Designing a nanobody against a YCII-related domain-containing protein

The target is a YCII-related domain-containing protein from Actinomycetes.

Target sequence: MAPQIRPRQRQTVPGWVSEGTPVFDPLENRRGIVQFIGEYEDPASRVSYANAVFARPEGGGMEWVVKDPSSLERG

Starting nanobody, numbered sequentially along the chain: QVQLQESGGGLVQAGGSLRLSCAASERTDDFYFMGWFRQGPGKEREFAAAILVHFGALYYADSVKGRFTISRDNDKNTVYLQMNSLKPDDTAVYYCAATKNDDLRRYREPEYYDYWGQGTQVTVSS

A model of the two together, with the target as the first chain:
Amino acid sequence: MAPQIRPRQRQTVPGWVSEGTPVFDPLENRRGIVQFIGEYEDPASRVSYANAVFARPEGGGMEWVVKDPSSLERG
Amino acid sequence: QVQLQESGGGLVQAGGSLRLSCAASERTDDFYFMGWFRQGPGKEREFAAAILVHFGALYYADSVKGRFTISRDNDKNTVYLQMNSLKPDDTAVYYCAATKNDDLRRYREPEYYDYWGQGTQVTVSS
Repeated sequence: MAPQIRPRQRQTVPGWVSEGTPVFDPLENRRGIVQFIGEYEDPASRVSYANAVFARPEGGGMEWVVKDPSSLERG
Repeated sequence: QVQLQESGGGLVQAGGSLRLSCAASERTDDFYFMGWFRQGPGKEREFAAAILVHFGALYYADSVKGRFTISRDNDKNTVYLQMNSLKPDDTAVYYCAATKNDDLRRYREPEYYDYWGQGTQVTVSS
């Protein structure tokens, strides 16, 4: 019997996005710098994302996780 | 001077649970990663779990995924490792580690971490 695992959503990180890249997130209306790209499990929904983008704001404010990196624009 | 102190180790039967604590002398927000490593008899120190502090993202070695849970309480400057469904192979000295190094890709490497506790022994009997 195969082990039961939670579904992992696959997501595409645009090729231009890497650690250190300035980005604009139109869904959050925020600008920042990509700090890390990696797995993320949302604590409320328990949905796992294979390649979330972890961003820090340039102008202050809280860091945030971009769950749909395909919507990012160059910052 | 950052100090980390582990507690909560002990002897437990297979299938049992333990909760380890790591008290830090600074706020846990001061670190990029905090985590747990373990060293079994005759083995190298190996990654068990880590938390990317500011984002709250959690990472686990495959050997412990689903059984161990890392968490933190910044109000108490403490990180925890809840260990369930323990196996004899989990027998090890468990070390708390923390880092202010922003090369976040290296979180599984012991050399990435700047600060270490003295370790706490966990022994799982059959």

All structures and binding changes described here are computed predictions, and none has been checked by experiment.

1. What does p.Ala57Leu/p.Arg105Lys do to the starting nanobody, the first incumbent? Result: Predicted binding is reduced. In the incumbent, CDR2 Ala57 rests against target Phe54, and CDR3 Arg105 forms a salt bridge with target Glu19. The new design cannot be placed reliably on the target. Leucine may crowd the site, or lysine may pair less well with the acid.

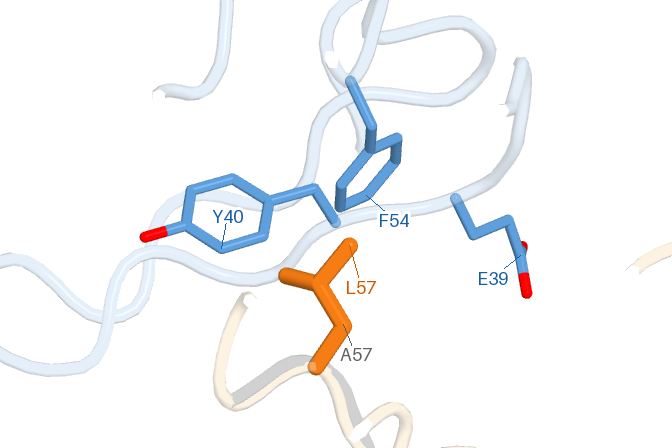
The p.Ala57Leu swap, overlaid on the earlier pose near target Glu39, Tyr40 and Phe54, with the old side chain gray, the new one orange and target residues blue. Throughout, dashed lines are the polar contacts of just the one model drawn; the description keeps to bonds found in a majority of the models.

2. How does p.Leu52Met/p.Leu104Gly fare? Result: It is a poorer predicted binder. CDR2 Leu52 lies against target Phe36 and Phe54, and CDR3 Leu104 against target Gln35 and Phe36. Methionine is more flexible and glycine has no side chain, so the cover over Phe36 may loosen. No dependable pose emerges.

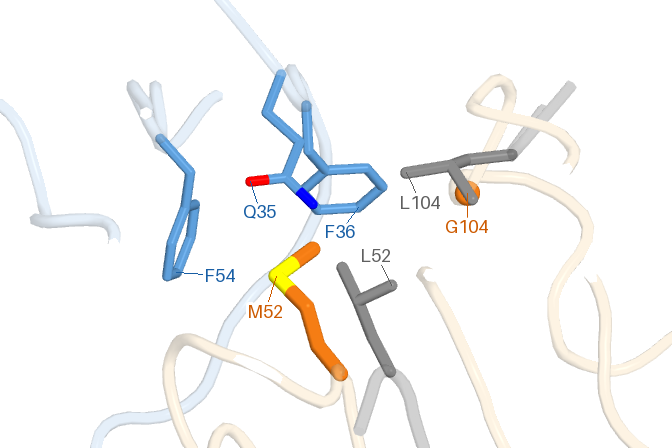
The p.Leu52Met/p.Leu104Gly swaps beside target Gln35, Phe36 and Phe54.

3. What follows from p.Tyr32Phe/p.Leu104Tyr? Result: The design comes out behind in the prediction, with its placement uncertain. CDR1 Tyr32 only grazes target Gln35 and loses just a hydroxyl. Replacing the more engaged Leu104 with a broad ring seems the likelier cause, though the swaps are not tested apart.

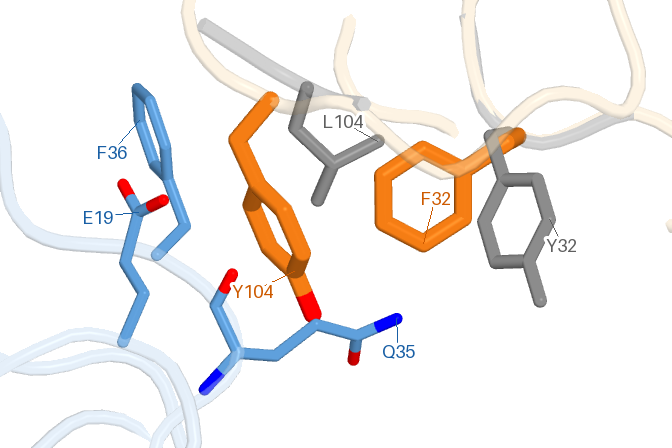
The p.Tyr32Phe/p.Leu104Tyr swaps, overlaid on the earlier pose near target Glu19, Gln35 and Phe36.

4. What is the effect of p.Leu52Gln/p.Tyr107Phe? Result: The pair is computed to be unfavorable. Glutamine brings a long, polar side chain to the spot beside target Phe36 and Phe54, while CDR3 Tyr107, which brushes Phe36, loses its hydroxyl. Without a trustworthy pose, the contacts cannot show which matters.

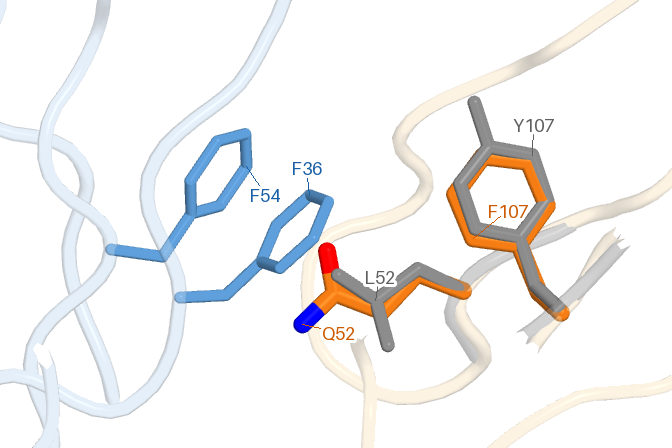
The p.Leu52Gln/p.Tyr107Phe swaps, overlaid on the earlier pose near target Phe36 and Phe54.

5. How does p.Leu52Val/p.Phe55Leu compare? Result: It is expected to reduce affinity. The ring of CDR2 Phe55 spreads across target Phe54, Ala55, Glu63 and Trp64. Both replacements stay hydrophobic but are smaller, and leucine may not fill the ring's place. The model settles on no clear arrangement.

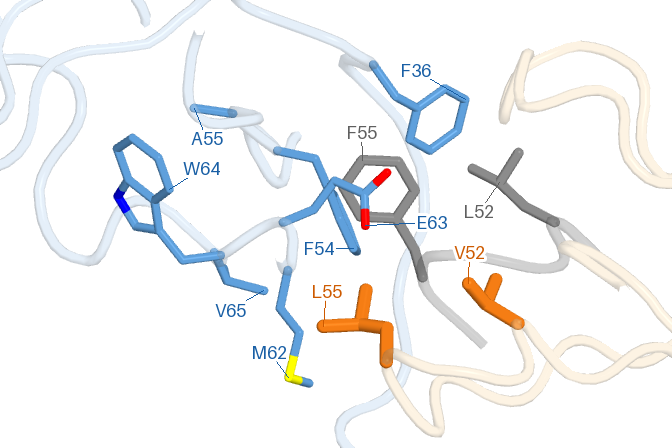
The p.Leu52Val/p.Phe55Leu swaps with target Phe36, Phe54, Ala55 and Met62 through Val65.

6. What happens with p.Phe55Asp/p.Leu104Glu? Result: Predicted binding is reduced, and the pose becomes unreliable. Acids replace hydrophobic binder residues that lay against target Phe54 and Phe36. Burying charge is costly, and target Glu63 could also repel the new Asp55.

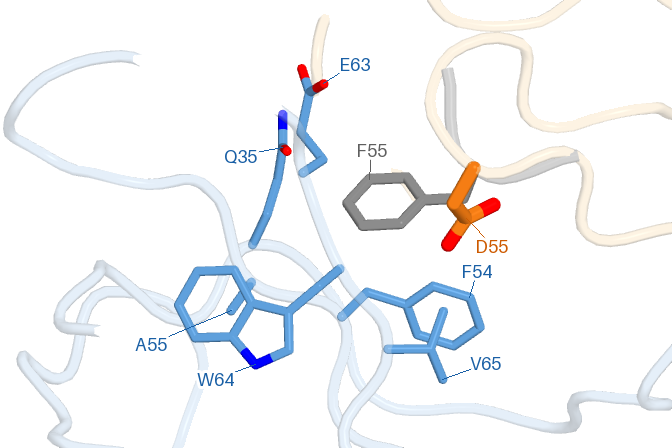
The p.Phe55Asp swap, overlaid on the earlier pose near target Gln35, Phe54, Ala55, Glu63, Trp64 and Val65.

7. Where does p.Leu52Ile/p.Arg105Lys land? Result: It comes out behind in the prediction, without a credible pose. Isoleucine branches closer to the backbone than leucine, which may alter the fit against target Phe36 and Phe54. Lysine keeps the charge facing target Glu19 but lacks arginine's flat, hydrogen-bonding tip. Both designs carrying Lys105 lose, each with a second swap.

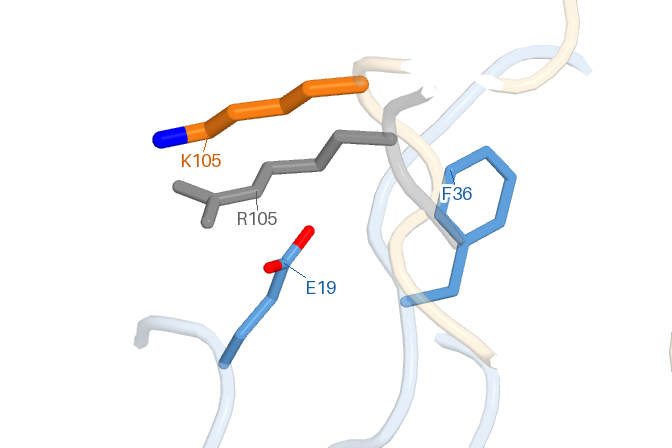
The p.Arg105Lys swap, overlaid on the earlier pose near target Glu19 and Phe36.

8. What does p.Thr99Ala/p.Leu104Gly bring? Result: This is a poorer predicted binder, and its position on the target is unresolved. CDR3 Thr99 has no lasting target contact, whereas Gly104 again removes the side chain next to target Gln35 and Phe36. That loss is the simpler explanation, although Thr99 could help shape the loop.

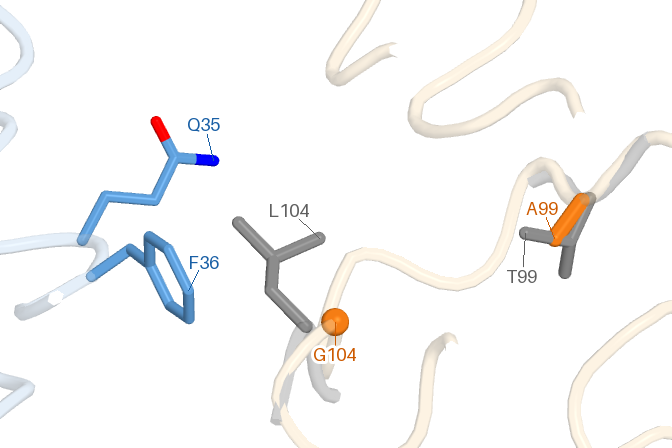
The p.Thr99Ala/p.Leu104Gly swaps with target Gln35 and Phe36.

9. How does p.His54Arg/p.Tyr59Val fare? Result: Predicted binding is greatly improved, and this design becomes the incumbent. Both swaps lie in CDR2. His54 simply leaned on target Glu63, whereas the longer, positive Arg54 forms a salt bridge with it, hydrogen-bonds to its backbone and reaches target Met62. Val59 gives up the tyrosine's hydrogen bond to the backbone of target Glu39 and meets target Phe36 instead.

The pose also shifts. Binder Leu58 now makes a backbone-to-backbone hydrogen bond with target Glu39, and CDR1 Phe33 meets target Phe36 as Leu104 leaves it. Binder Phe55 trades target Ala55 and Trp64 for Tyr40. The gain may owe as much to this reseating as to either new side chain.

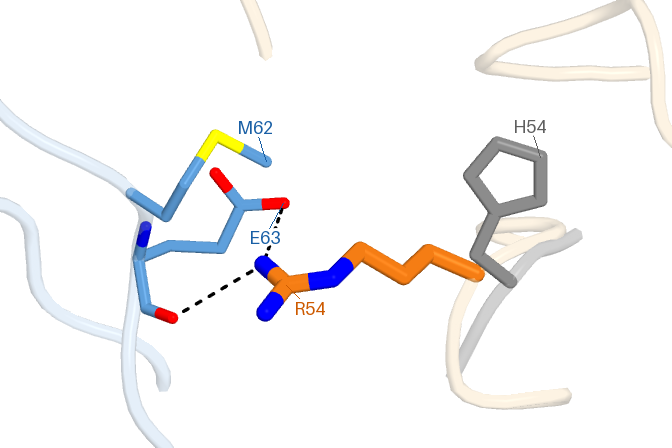
The p.His54Arg swap beside target Met62 and Glu63, with the old binder overlaid on the new pose.

10. What comes of p.Asp102Ser/p.Arg105His in CDR3? Result: The pair is computed to be strongly unfavorable. Ser102 retains the backbone hydrogen bond to target Arg56, though it drops the negative charge. Arg105 stretched along target Glu19, Gly20 and Gln35, while the shorter histidine reaches only Gln35. Binder Arg54 also loses its hydrogen bond to the target Glu63 backbone. New contacts, Phe55 with target Val65 and Leu104 with target Phe36, apparently do not compensate.

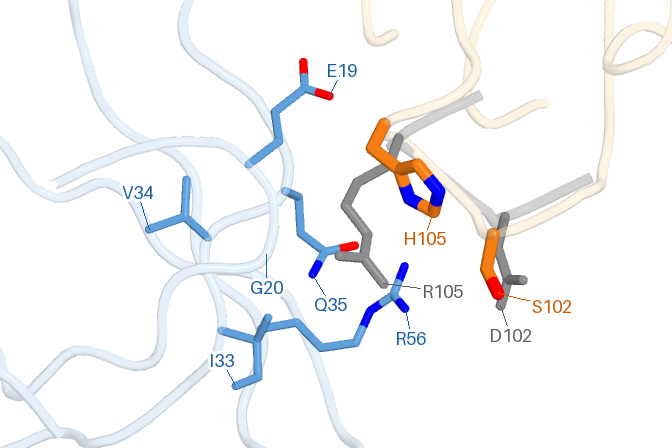
The p.Asp102Ser/p.Arg105His swaps with target Glu19, Gly20, Ile33, Val34, Gln35 and Arg56.

11. What is the outcome of p.Leu58Pro/p.Arg108Met? Result: It is a far poorer predicted binder, with no secure pose. Proline lacks an amide hydrogen and restricts the backbone, which may break the pairing of binder residue 58 with target Glu39. Neutral methionine cannot keep the salt bridge between CDR3 Arg108 and target Glu19. Either loss could be responsible.

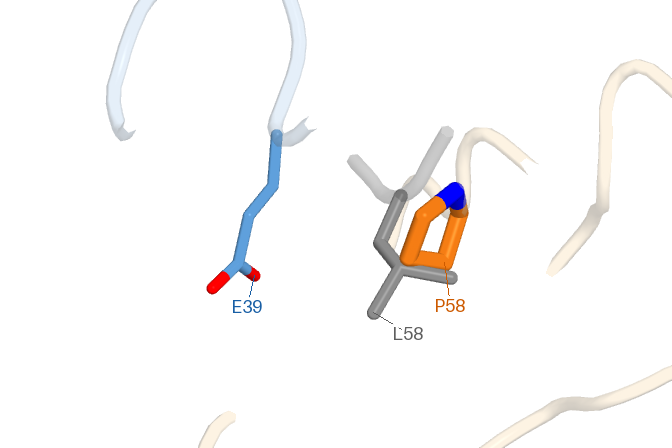
The p.Leu58Pro swap beside target Glu39.

12. How does p.Arg54His/p.Tyr107Leu compare? Result: It is expected to reduce affinity sharply, and the binding arrangement is uncertain. Histidine is shorter and mostly neutral, so it probably forfeits arginine's hold on target Met62 and Glu63. In the incumbent, Tyr107 hydrogen-bonds to target Glu19 and rests on Phe36, and leucine offers neither a hydroxyl nor a ring.

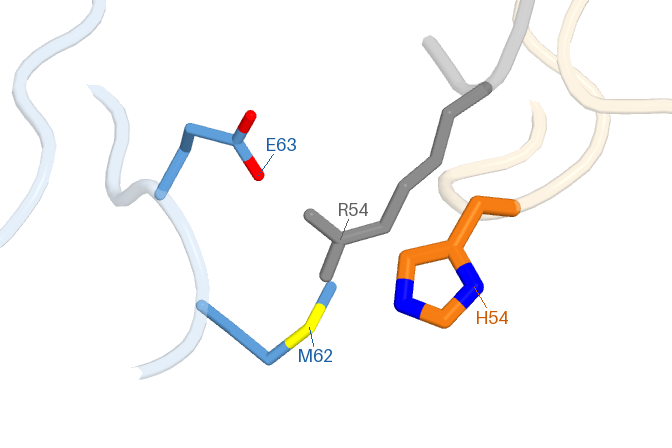
The p.Arg54His swap beside target Met62 and Glu63.

13. What does p.Tyr32Met/p.Leu104Ser do? Result: The design comes out far behind in the prediction. Binder residue 32 stays marginal, skimming target Glu63 but no longer Met62. Leu104 nestled among target Gln35, Arg56 and Glu63, whereas serine hydrogen-bonds to Gln35 and Glu63. Such bonds compete with water and may be worth less than the leucine's bulk.

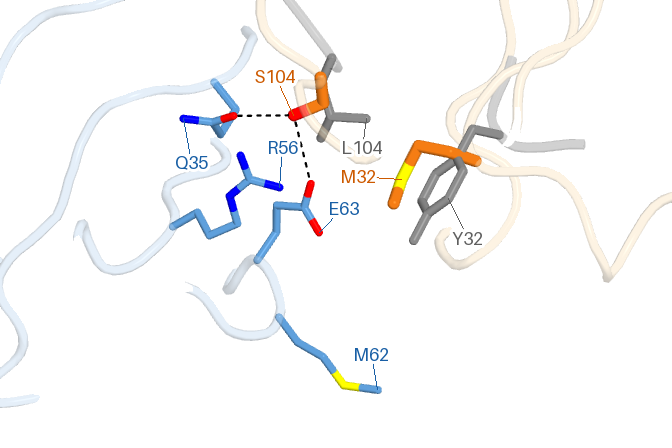
The p.Tyr32Met/p.Leu104Ser swaps with target Gln35, Arg56, Met62 and Glu63.

14. What happens with p.Leu52Asn/p.Arg54Tyr? Result: This is a better predicted binder and becomes the incumbent, keeping Val59. Asn52 stays against target Phe36 but lets go of target Phe54. Tyr54 keeps the contact with target Met62 while giving up the salt bridge and hydrogen bond to Glu63. Binder Phe55 gains target Val65, Leu104 trades target Arg56 for Phe36, and Val59 leaves Phe36. An aromatic ring may suit the methionine, but the contacts do not fully explain the gain, and neither swap can claim it alone.

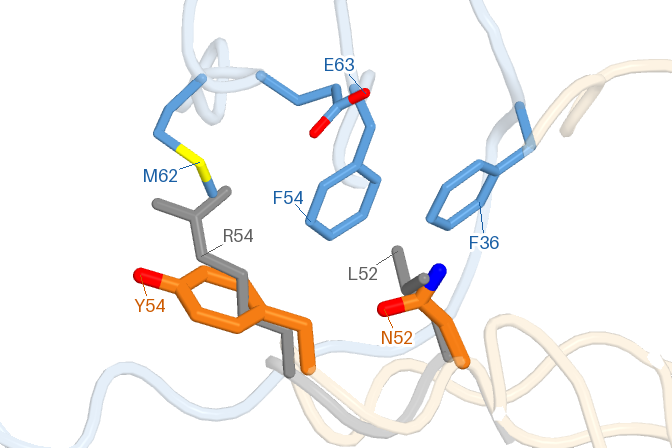
The p.Leu52Asn/p.Arg54Tyr swaps with target Phe36, Phe54, Met62 and Glu63.

15. Where does p.Phe55Asp/p.Leu104Trp land? Result: Predicted binding is greatly reduced, and no convincing pose is found. Binder Phe55 now sits among target Tyr40, Phe54, Glu63 and Val65, a largely nonpolar setting with an acid nearby, which should suit aspartate badly. Tryptophan may be too large for Leu104's place by target Gln35, Phe36 and Glu63.

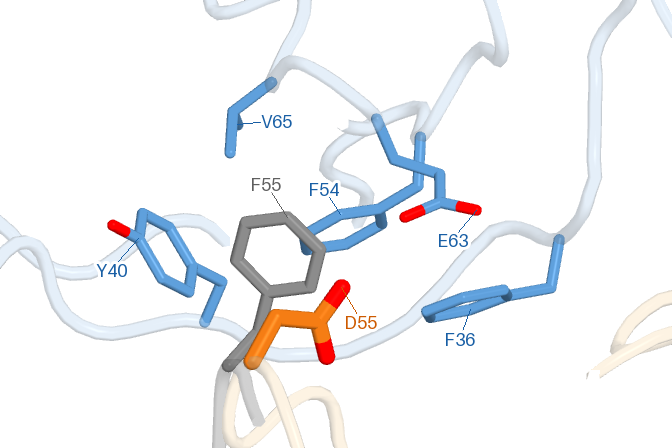
The p.Phe55Asp swap, overlaid on the earlier pose near target Phe36, Tyr40, Phe54, Glu63 and Val65.

16. What follows from p.Gly56Arg/p.Ala57Val in CDR2? Result: The swaps are computed to be highly unfavorable, leaving the pose in doubt. Binder Gly56 is only just within reach of target Glu39, and Ala57 tucks against target Phe36 and Phe54. Arginine could in principle pair with Glu39, but the loop may need glycine's flexibility. Valine, like leucine earlier, may overfill position 57.

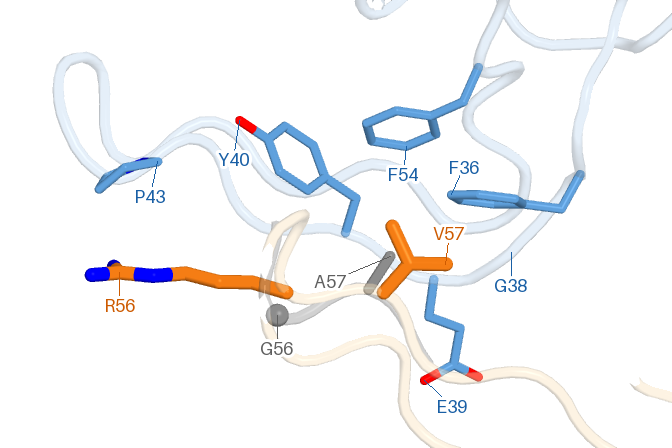
The p.Gly56Arg/p.Ala57Val swaps with target Phe36, Gly38, Glu39, Tyr40, Pro43 and Phe54.

17. How does p.Leu58Phe/p.Leu104Tyr fare? Result: It comes out far behind in the prediction. Phe58 keeps both the backbone hydrogen bond and the packing with target Glu39, and Tyr104 still meets target Gln35, Phe36 and Glu63. Target Tyr40 now touches binder Ala57 instead of Phe55. These small changes do not account for so large a drop.

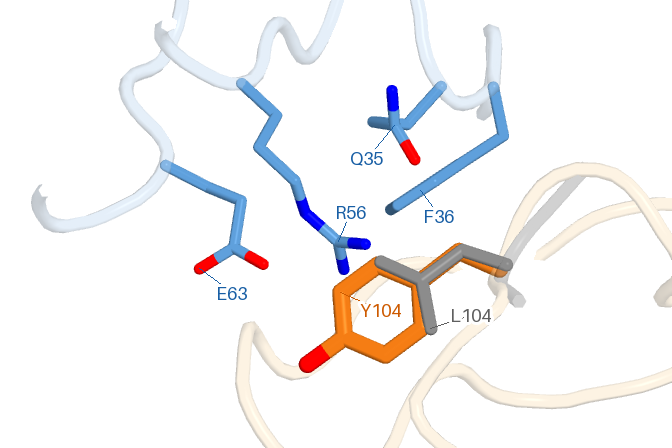
The p.Leu104Tyr swap with target Gln35, Phe36, Arg56 and Glu63.

The best design overall is design 14, which differs from the start by p.Leu52Asn/p.His54Tyr/p.Tyr59Val. It is a far better predicted binder than the starting nanobody, and its interface is modelled with confidence.

Final sequence: QVQLQESGGGLVQAGGSLRLSCAASERTDDFYFMGWFRQGPGKEREFAAAINVYFGALVYADSVKGRFTISRDNDKNTVYLQMNSLKPDDTAVYYCAATKNDDLRRYREPEYYDYWGQGTQVTVSS

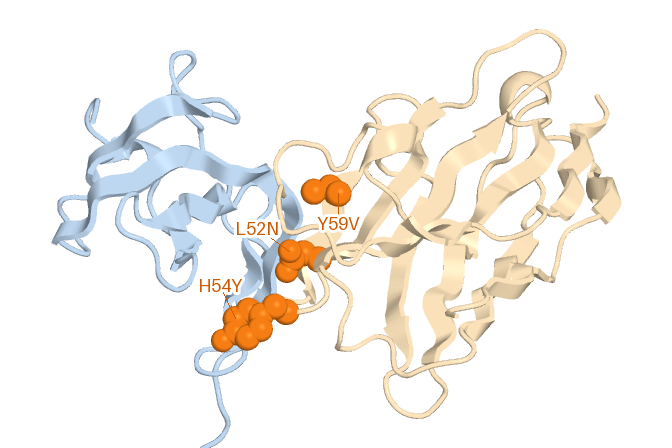
The final complex, with the target pale blue, the binder pale orange and side chains that differ from the start as orange spheres.

What does this target want from a binder? Every design changed two residues, so these preferences are inferences. The predictions favor covering the aromatic patch on the target's strands. Binder Phe33, Asn52, Ala57, Leu104 and Tyr107 surround target Phe36, while binder Phe55 lies against target Tyr40, Phe54 and Val65. They favor an aromatic ring at 55, small residues at 56 and 57, and leucine at 104, where smaller, larger and acidic replacements all appeared in losing designs.

Around that patch, the predictions favor a side chain at binder position 54 that reaches target Met62, with no need for a salt bridge to Glu63. Tyrosine there does best, alongside Asn52 and Val59. They also favor keeping the backbone hydrogen bonds from binder Leu58 to target Glu39 and from binder Asp102 to target Arg56. Target Glu19 is served by the long side chain of Arg105, the hydroxyl of Tyr107 and the charge of Arg108. The changes to avoid, on these predictions, are acids against the aromatic patch, added bulk at 56 and 57, proline at 58, and replacing the CDR3 residues around Glu19.